The target was a PAS domain-containing protein from Deferribacterales, possibly a single domain of it: MIGIGFDKLDELTDGVFYVDNKRRILFWNRGAEEITGYLKSECVGKMCFDDLLRHADHCGKELCRTDCPMQKTLKDGKPRELDAFLLNKRGERLPCTVSIKPLYDSTGAIRGATENFSLR

The starting binder was an antibody Fv: VH: EVKLVESGGGLVKPGGSLKLSCAASGFTILYYAMSWVRQTADKRLEWVASIIGDGFQAYSGSVKGRFTISRDIARNILYLQMSSLRSEDTAMYYCARGPDFFPTIEYWGQGTLVTVSA VL: DVVVTQTPLSLPVSLGDQASISCRSSQSLQAENGNNFLEWYLQKPGQSPKLLIYKASDRASGVPDRFSGSGSGTDFTLKISRVEAEDLGVYYCFQDYDYPLTFGGGTKLEIK

The two are predicted to dock like this:
């Protein structure tokens, strides 16, 4: 399942991170570092809904506070794709396409989720 | 075949330090949750620490600040650095691996005995 | 911290009996998707623990079907339908839902 591909994920220009069922960040690839300016050492262990990325929609509404797509995917297992604005380390909102998918453990149960994001 | 072989246990005085090693074979430790679990003489089990993914580390309250879990990915070795040892740290220490990236424990080594005594 | 409590601490049985062991959690172990993150282990004398049941009810590879796990939320049960000599040892529940991860105190299954 996850036992392959960490080094391949660092070859992507896209940002990729994984969370567990409590939305704790367990993995943060090189693309995520380059896009956001946050190093993996600053992100791993933190909750993705804290003041790290602060995903927002086109109107500036912070998605993780009221209508978190990540939490919805953790509950129902449905993939999600949306346009959002992510806050980088310099305080700039970056327009991104965000893709969220359930992350299955070796027994087929949802135990986390993955997010891919790319600059528009 | 998954294999976990612990070493580095022994007799140490209170306040001392000891570093345990776990040589892993049959898999790459980077891709699995790796843990230390200890068992005291009364047969109680206590999860000690885990390291997962890009280095997320978690510790039981009883060892936090005194023990450090780490790994050498190139050599496929898991470590537990123990400092400020106390008599209640006396236990058989097991290296453990989950079936995947999440911290379920599936495989256990044979254990290495740590005795903390004056 | 999540505390898991096993009962009984000792369970004397005759071979062929059914055995039942309870594990109760101080907090729900059920995720939003409905999965319960509780495991059962058996440690036979002189051996390392071995996984029997994960996610409350799923048998690990090679575990006989006389072992079954059930329960959700805070209350969990391990049953052995017909105890055999190789089933003797100490049984532990373990929660891996929230850190710190925690074991129950153990239940010794032994011959009357």
């Amino acid at each position: 399942m996850i036992g392959i591909g960490f080094d391949k994920l660092d070859e992507l220009t896209d940002g990729v991170f994984y969370v567990d069922n409590k939305r704790r960040i367990l993995f943060w690839n090189r693309g995520a570092e380059e896009i956001t300016g946050y190093l993996k050492s600053e992100c791993v262990g933190k909750m993705c809904f804290d003041d790290l990325l602060r995903h927002a929609d086109h109107c500036g509404k912070e998605l993780c506070r009221t209508d978190c797509p990540m939490q919805k995917t953790l509950k129902d297992g449905k993939p999600r794709e949306l346009d959002a604005f992510l806050l980088n380390k310099r305080g700039e909102r970056l327009p991104c396409t965000v893709s969220i998918k359930p992350l299955y453990d070796s027994t087929g149960a949802i135990r986390g989720a993955t997010e891919n994001f790319s600059l528009r | 075949e998954v294999k976990l072989v612990e070493s580095g246990g022994g007799l140490v005085k209170p306040g001392g330090s000891l570093k345990l090693s776990c040589a892993a074979s049959g898999f790459t430790i980077l891709y699995y949750a790796m843990s230390w679990v200890r068992q005291t003489a009364d047969k109680r089990l206590e999860w000690v620490a885990s390291i997962i993914g890009d280095g997320f580390q978690a510790y039981s309250g009883s060892v936090k600040g005194r023990f450090t879990i780490s790994r050498d990915i190139a050599r496929n070795i898991l470590y537990l650095q123990m400092s400020s040892l106390r008599s209640e740290d006396t236990a058989m220490y097991y290296c453990a691996r989950g079936p995947d990236f999440f911290p379920t424990i599936e495989y256990w080594g044979q254990g290495t005995l740590v005795t903390v005594s004056a | 911290d999540v505390v898991v409590t096993q009962t009984p601490l000792s369970l004397p049985v005759s071979l062929g009996d059914q055995a039942s062991i309870s594990c109760r959690s101080s907090q729900s172990l059920q995720a939003e998707n409905g999965n319960n993150f509780l495991e059962w282990y058996l440690q036979k004398p002189g051996q390392s623990p071995k996984l029997l049941i994960y996610k409350a009810s799923d048998r690990a590879s090679g575990v006989p079907d006389r072992f079954s796990g059930s329960g959700s939320g805070t209350d969990f049960t391990l049953k052995i339908s017909r105890v055999e000599a190789e089933d003797l040892g100490v049984y532990y529940c373990f929660q891996d839902y929230d850190y710190p991860l925690t074991f129950g105190g153990g239940t010794k299954l032994e011959i009357k």

The site took in the target's N-terminal helix around Phe6, a strand surface including Leu26 and Phe27, a helix bearing Leu74 and Lys75, and the stretch from Asp105 to Arg111. The heavy chain initially covered Phe6 and Leu26, the light chain reached Lys75, and both met Arg111. Residues are numbered sequentially along each chain, and those not marked heavy or light belong to the target. None of these binders was made or assayed, and all structures and binding effects are predictions. Each variant was built on and compared with the incumbent, the best design up to that point.

The first mutation was light Glu32Pro, in CDR-L1, and it was predicted to help binding. The glutamate had hydrogen-bonded to Gln71 and rested against Lys75. Proline gave up that bond and packed against Asn21, Leu74 and Lys75, while heavy Asp54 lost its hydrogen bonds to the target backbone. A compact, rigid ring may have suited this helix edge better than a flexible acid. The variant became the incumbent.

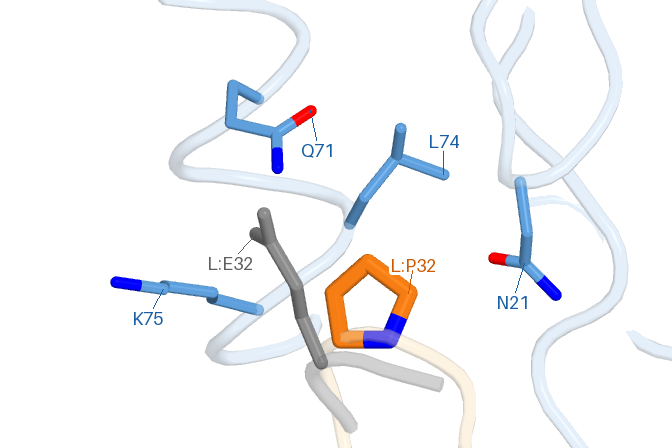
Light Glu32Pro is shown beside Asn21, Gln71, Leu74 and Lys75, with the old side chain gray, the new one orange and target residues blue. Throughout, dashed lines are the polar contacts of just the one model drawn; the discussion ignores those that don't recur across predictions.

Binding was next examined for heavy Phe102Gln, in CDR-H3, and the computed result was a large loss. The phenylalanine had lain against Asp105 and Arg111, whereas the variant could not be placed reliably on the target. An aromatic face can pair favorably with arginine, which glutamine presumably could not reproduce.

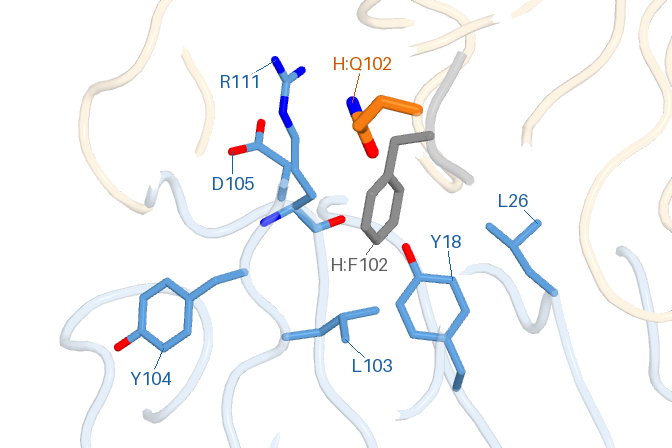
Heavy Phe102Gln is shown with Tyr18, Leu26, Leu103, Asp105 and Arg111.

When the binder took on light Pro32Leu + Asp96Asn, its predicted engagement was severely impaired. Leucine kept Leu74 and Lys75 but touched Gln71 instead of Asn21. In CDR-L3, asparagine preserved the backbone hydrogen bond to Arg111 but could not maintain the aspartate's salt bridge. The missing charge was a plausible cause, although the mutations were not separated.

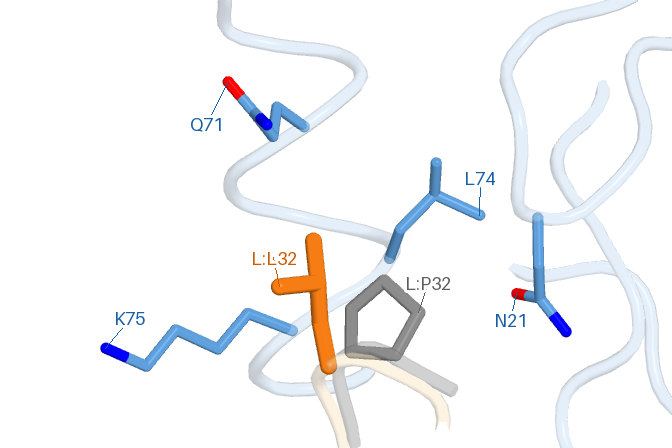
Light Pro32Leu is shown with Asn21, Gln71, Leu74 and Lys75.

Heavy Phe101Tyr + light Asp98Met was likely a major setback. Heavy Phe101 had packed against Ile2, Gly3 and Tyr18, and light Asp98 had formed a salt bridge with Lys22. No dependable binding arrangement emerged for the variant. Either a hydroxyl in largely nonpolar surroundings or the removal of the acid could have been responsible.

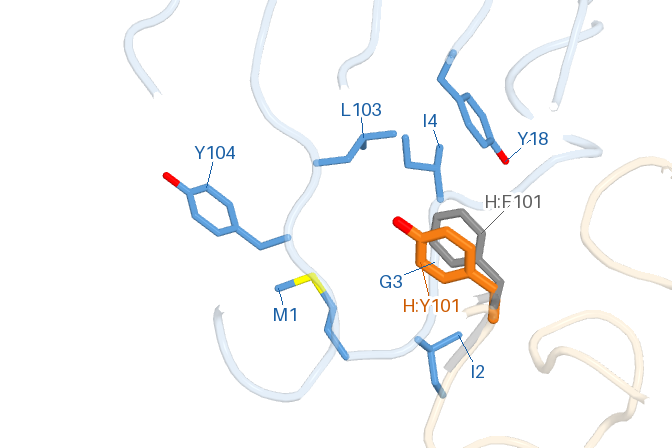
Heavy Phe101Tyr, laid onto the incumbent's pose, is shown with Ile2, Gly3, Tyr18 and Leu103.

Heavy Thr104Asp + light Tyr99Glu yielded a binder expected to grip the target far less firmly. The threonine had hydrogen-bonded to Arg111, and the tyrosine had only grazed Asp20 and Arg24. The variant's position on the target was uncertain, so its contacts offered no explanation. Arg111 already had an acidic partner, and further acids may have crowded like charges together.

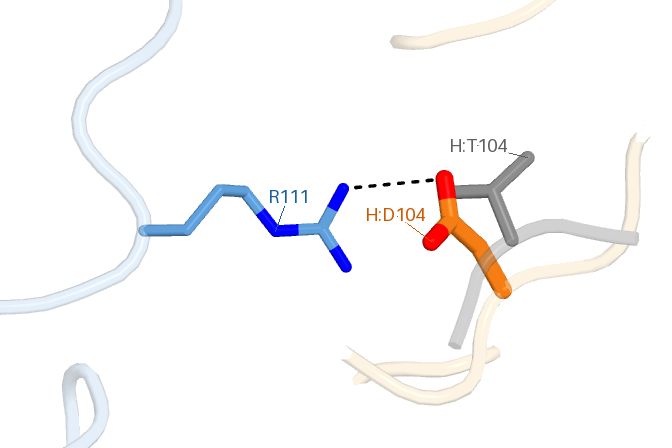
Heavy Thr104Asp is shown with Arg111.

Introducing heavy Asp54Met + Gly98Ala raised the predicted affinity. In CDR-H2, the aspartate had touched Phe27 and paired with Lys40, but also sat near the like-charged Asp10. Methionine exchanged both charge interactions for packing against Phe6 and Phe27, an aromatic patch well suited to a pliable nonpolar side chain. Heavy position 98, in CDR-H3, made no lasting contact either way, though an effect on loop shape could not be excluded. Both mutations passed into the new incumbent.

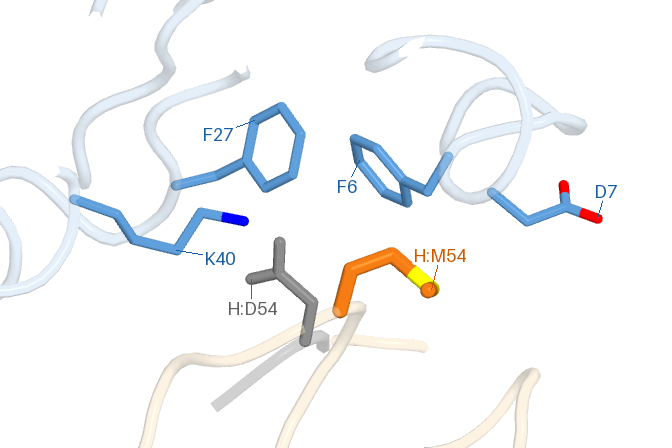
Heavy Asp54Met is shown with Phe6, Asp7, Phe27 and Lys40.

The next variant, heavy Met54Asp + light Pro32Asp, was predicted to hurt binding badly. The restored heavy aspartate scarcely reached Phe6 and Phe27. The light aspartate hydrogen-bonded to Gln71 and kept Lys75, but lost Asn21 and Leu74. Both positions thus surrendered nonpolar packing, which probably outweighed the new polar contacts.

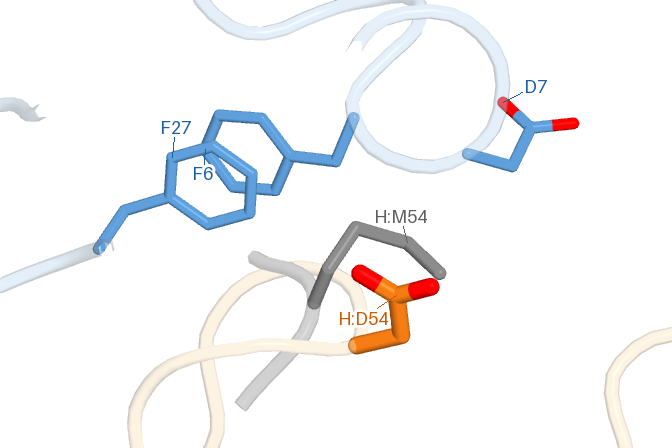
Heavy Met54Asp is shown with Phe6, Asp7 and Phe27.

For heavy Phe102Tyr, the computed result was a steep loss relative to the incumbent. The ring still met Arg111 but no longer Asp105, and neighboring heavy Phe101 exchanged Phe6 for Leu103. These modest shifts did not fully explain so large an effect. Aromaticity alone was evidently insufficient, and the hydroxyl may have been hard to accommodate.

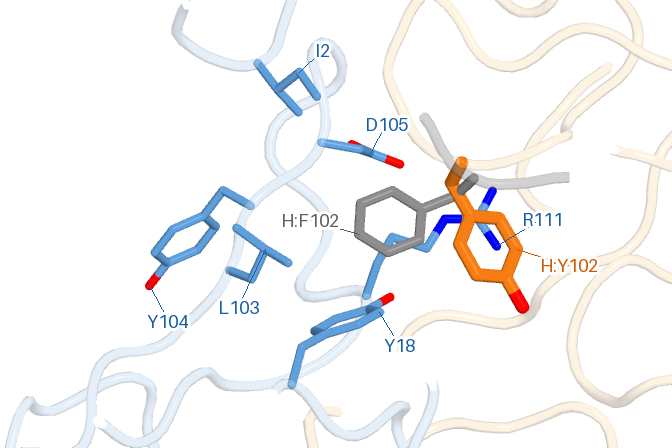
Heavy Phe102Tyr is shown with Ile2, Tyr18, Leu103, Asp105 and Arg111.

With heavy Pro103Gly, engagement was expected to be preserved. Both residues merely brushed Arg111, suggesting that the proline ring contributed little here. The incumbent was retained.

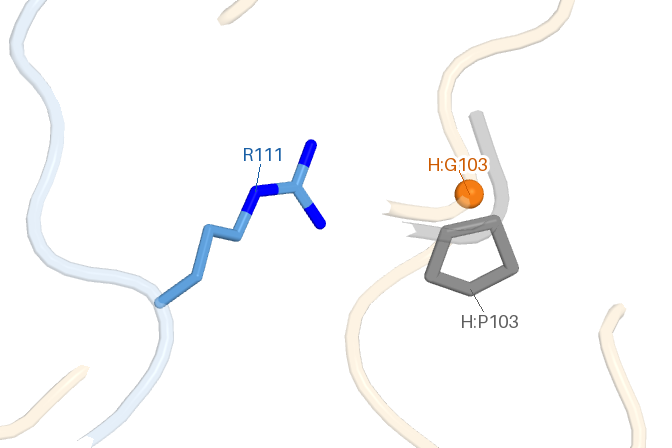
Heavy Pro103Gly is shown with Arg111.

Light Pro32Tyr + Tyr99Trp was a predicted setback. Like leucine before it, the new tyrosine contacted Gln71, Leu74 and Lys75 but missed Asn21, as did light Tyr97. Tryptophan only skimmed Asp20, Arg24 and Leu26. The larger rings apparently brought little useful packing, though neither could be blamed individually.

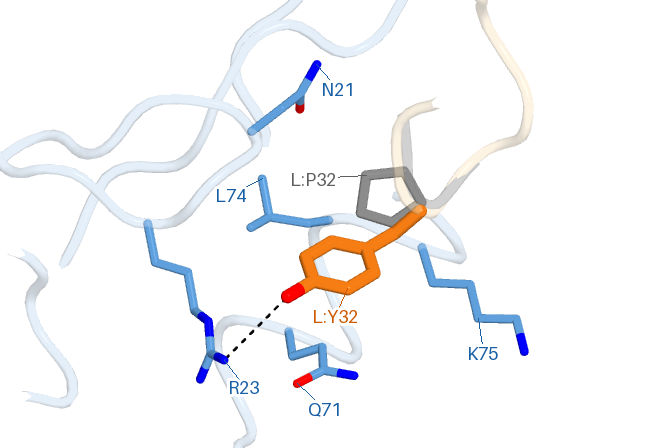
Light Pro32Tyr is shown with Asn21, Arg23, Gln71, Leu74 and Lys75.

Heavy Gly53Pro + light Tyr97Asn yielded a binder modelled to grip more firmly. The proline made only faint contact with Phe6, where glycine had made no steady contact, but beside it heavy Ile52 gained Leu26 and heavy Met54 gained Tyr18. Asparagine gave up most of the tyrosine's packing on Asn21 and Lys22. Light Asp98 also lost its Lys22 salt bridge, while heavy Phe101 traded Phe6 for Leu103 and heavy Phe102 left Asp105. A stiffer CDR-H2 may have seated its nonpolar residues better, but the contributions were not isolated. This variant became the incumbent.

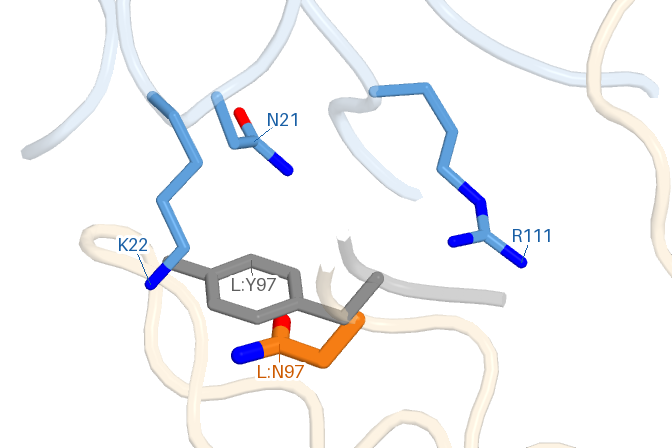
Light Tyr97Asn is shown with Asn21, Lys22 and Arg111.

Introducing heavy Phe102Pro lowered the predicted affinity. Proline hardly reached Arg111, against which the phenylalanine had packed, and heavy Asp100 and heavy Tyr31 drew away from Asp105 and Ile4, respectively. Together with the glutamine and tyrosine variants, this suggested a preference for a large, wholly nonpolar ring.

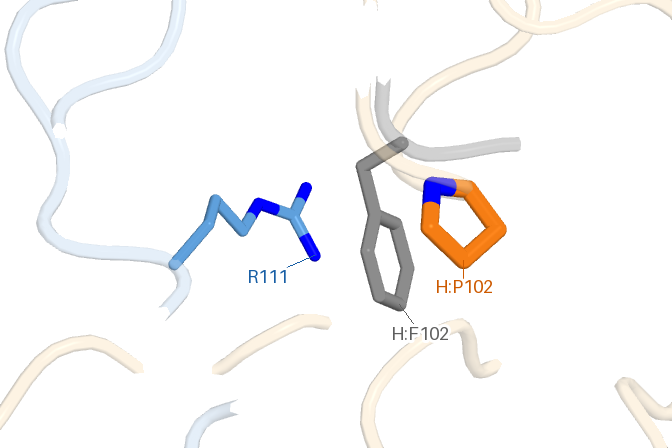
Heavy Phe102Pro is shown with Arg111.

Heavy Tyr31Glu + Glu106Leu came next and left predicted binding essentially unchanged. Glutamate lost the CDR-H1 tyrosine's contact with Ile4, and heavy position 106, in CDR-H3, had no persistent contact in either form. Heavy Phe102 regained Asp105 as heavy Phe101 lost Asp105 and Arg111. The Ile4 contact seemed dispensable, unless other changes compensated, and the incumbent stood.

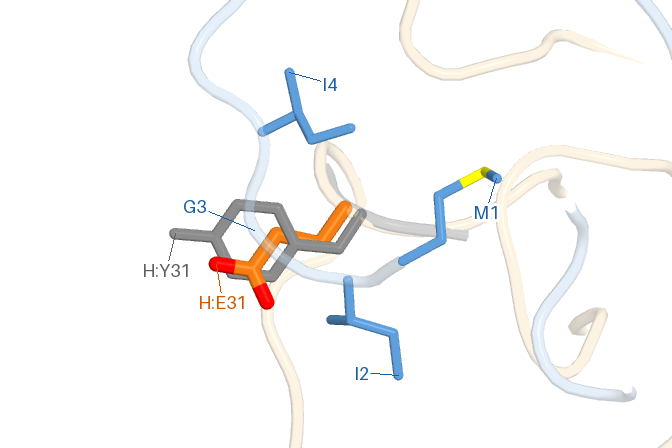
Heavy Tyr31Glu is shown with Met1, Ile2, Gly3 and Ile4.

Binding was then examined for heavy Pro99Ser + light Lys55Thr, and a large loss was computed. The CDR-H3 proline had lightly touched Ser106, while the CDR-L2 lysine had hydrogen-bonded to the backbone and side chain of Thr107. The variant had no well-defined placement. Threonine may have been too short for those bonds, or serine may have loosened CDR-H3.

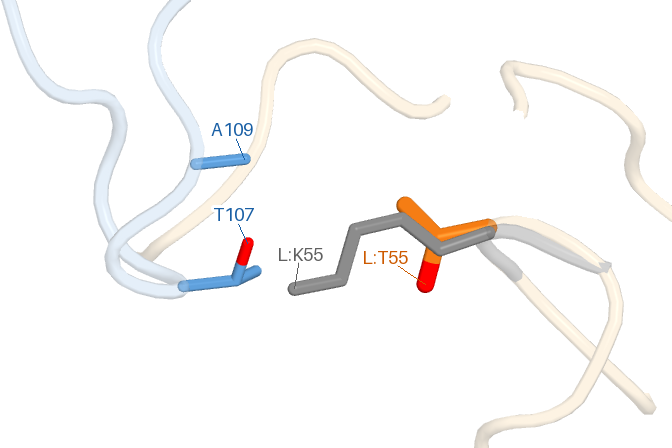
Light Lys55Thr, laid onto the incumbent's pose, is shown with Thr107 and Ala109.

The best design carried heavy Gly53Pro + Asp54Met + Gly98Ala and light Glu32Pro + Tyr97Asn. It was predicted to bind far better than the starting antibody, with a confidently modelled interface.

Its sequence was: VH: EVKLVESGGGLVKPGGSLKLSCAASGFTILYYAMSWVRQTADKRLEWVASIIPMGFQAYSGSVKGRFTISRDIARNILYLQMSSLRSEDTAMYYCARAPDFFPTIEYWGQGTLVTVSA VL: DVVVTQTPLSLPVSLGDQASISCRSSQSLQAPNGNNFLEWYLQKPGQSPKLLIYKASDRASGVPDRFSGSGSGTDFTLKISRVEAEDLGVYYCFQDNDYPLTFGGGTKLEIK

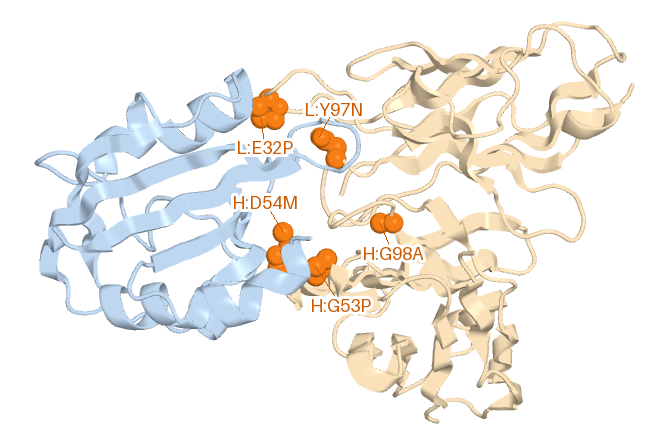
The final complex is shown with the target pale blue, the binder pale orange and the side chains that differ from the start as orange spheres.

Overall, the predictions favored nonpolar coverage of the target's hydrophobic face. Heavy Met54 lay against Ile2, Phe6, Tyr18 and Phe27, heavy Ile52 and heavy Phe56 against Leu26, and heavy Phe101 against Ile2 and Leu103, with heavy Pro53 possibly steadying CDR-H2. At Leu74 and Lys75, they favored a compact proline at light position 32.

The favored arrangement around Arg111 combined the ring of heavy Phe102, a hydrogen bond from heavy Thr104 and a salt bridge from light Asp96. Heavy Asp100 and light Lys55 supplied hydrogen bonds to the loop at Ser106 and Thr107, and light Asp98 finally paired with Arg24. The clearest warning was against replacing heavy Phe102, even with tyrosine. Less certainly, because the mutations came in pairs, the predictions discouraged acids at heavy 54 and light 32, bulk at light 32, a hydroxyl on heavy Phe101, extra acids at heavy 104 and light 99, and the loss of heavy Pro99 or the charged residues at light 55, 96 and 98.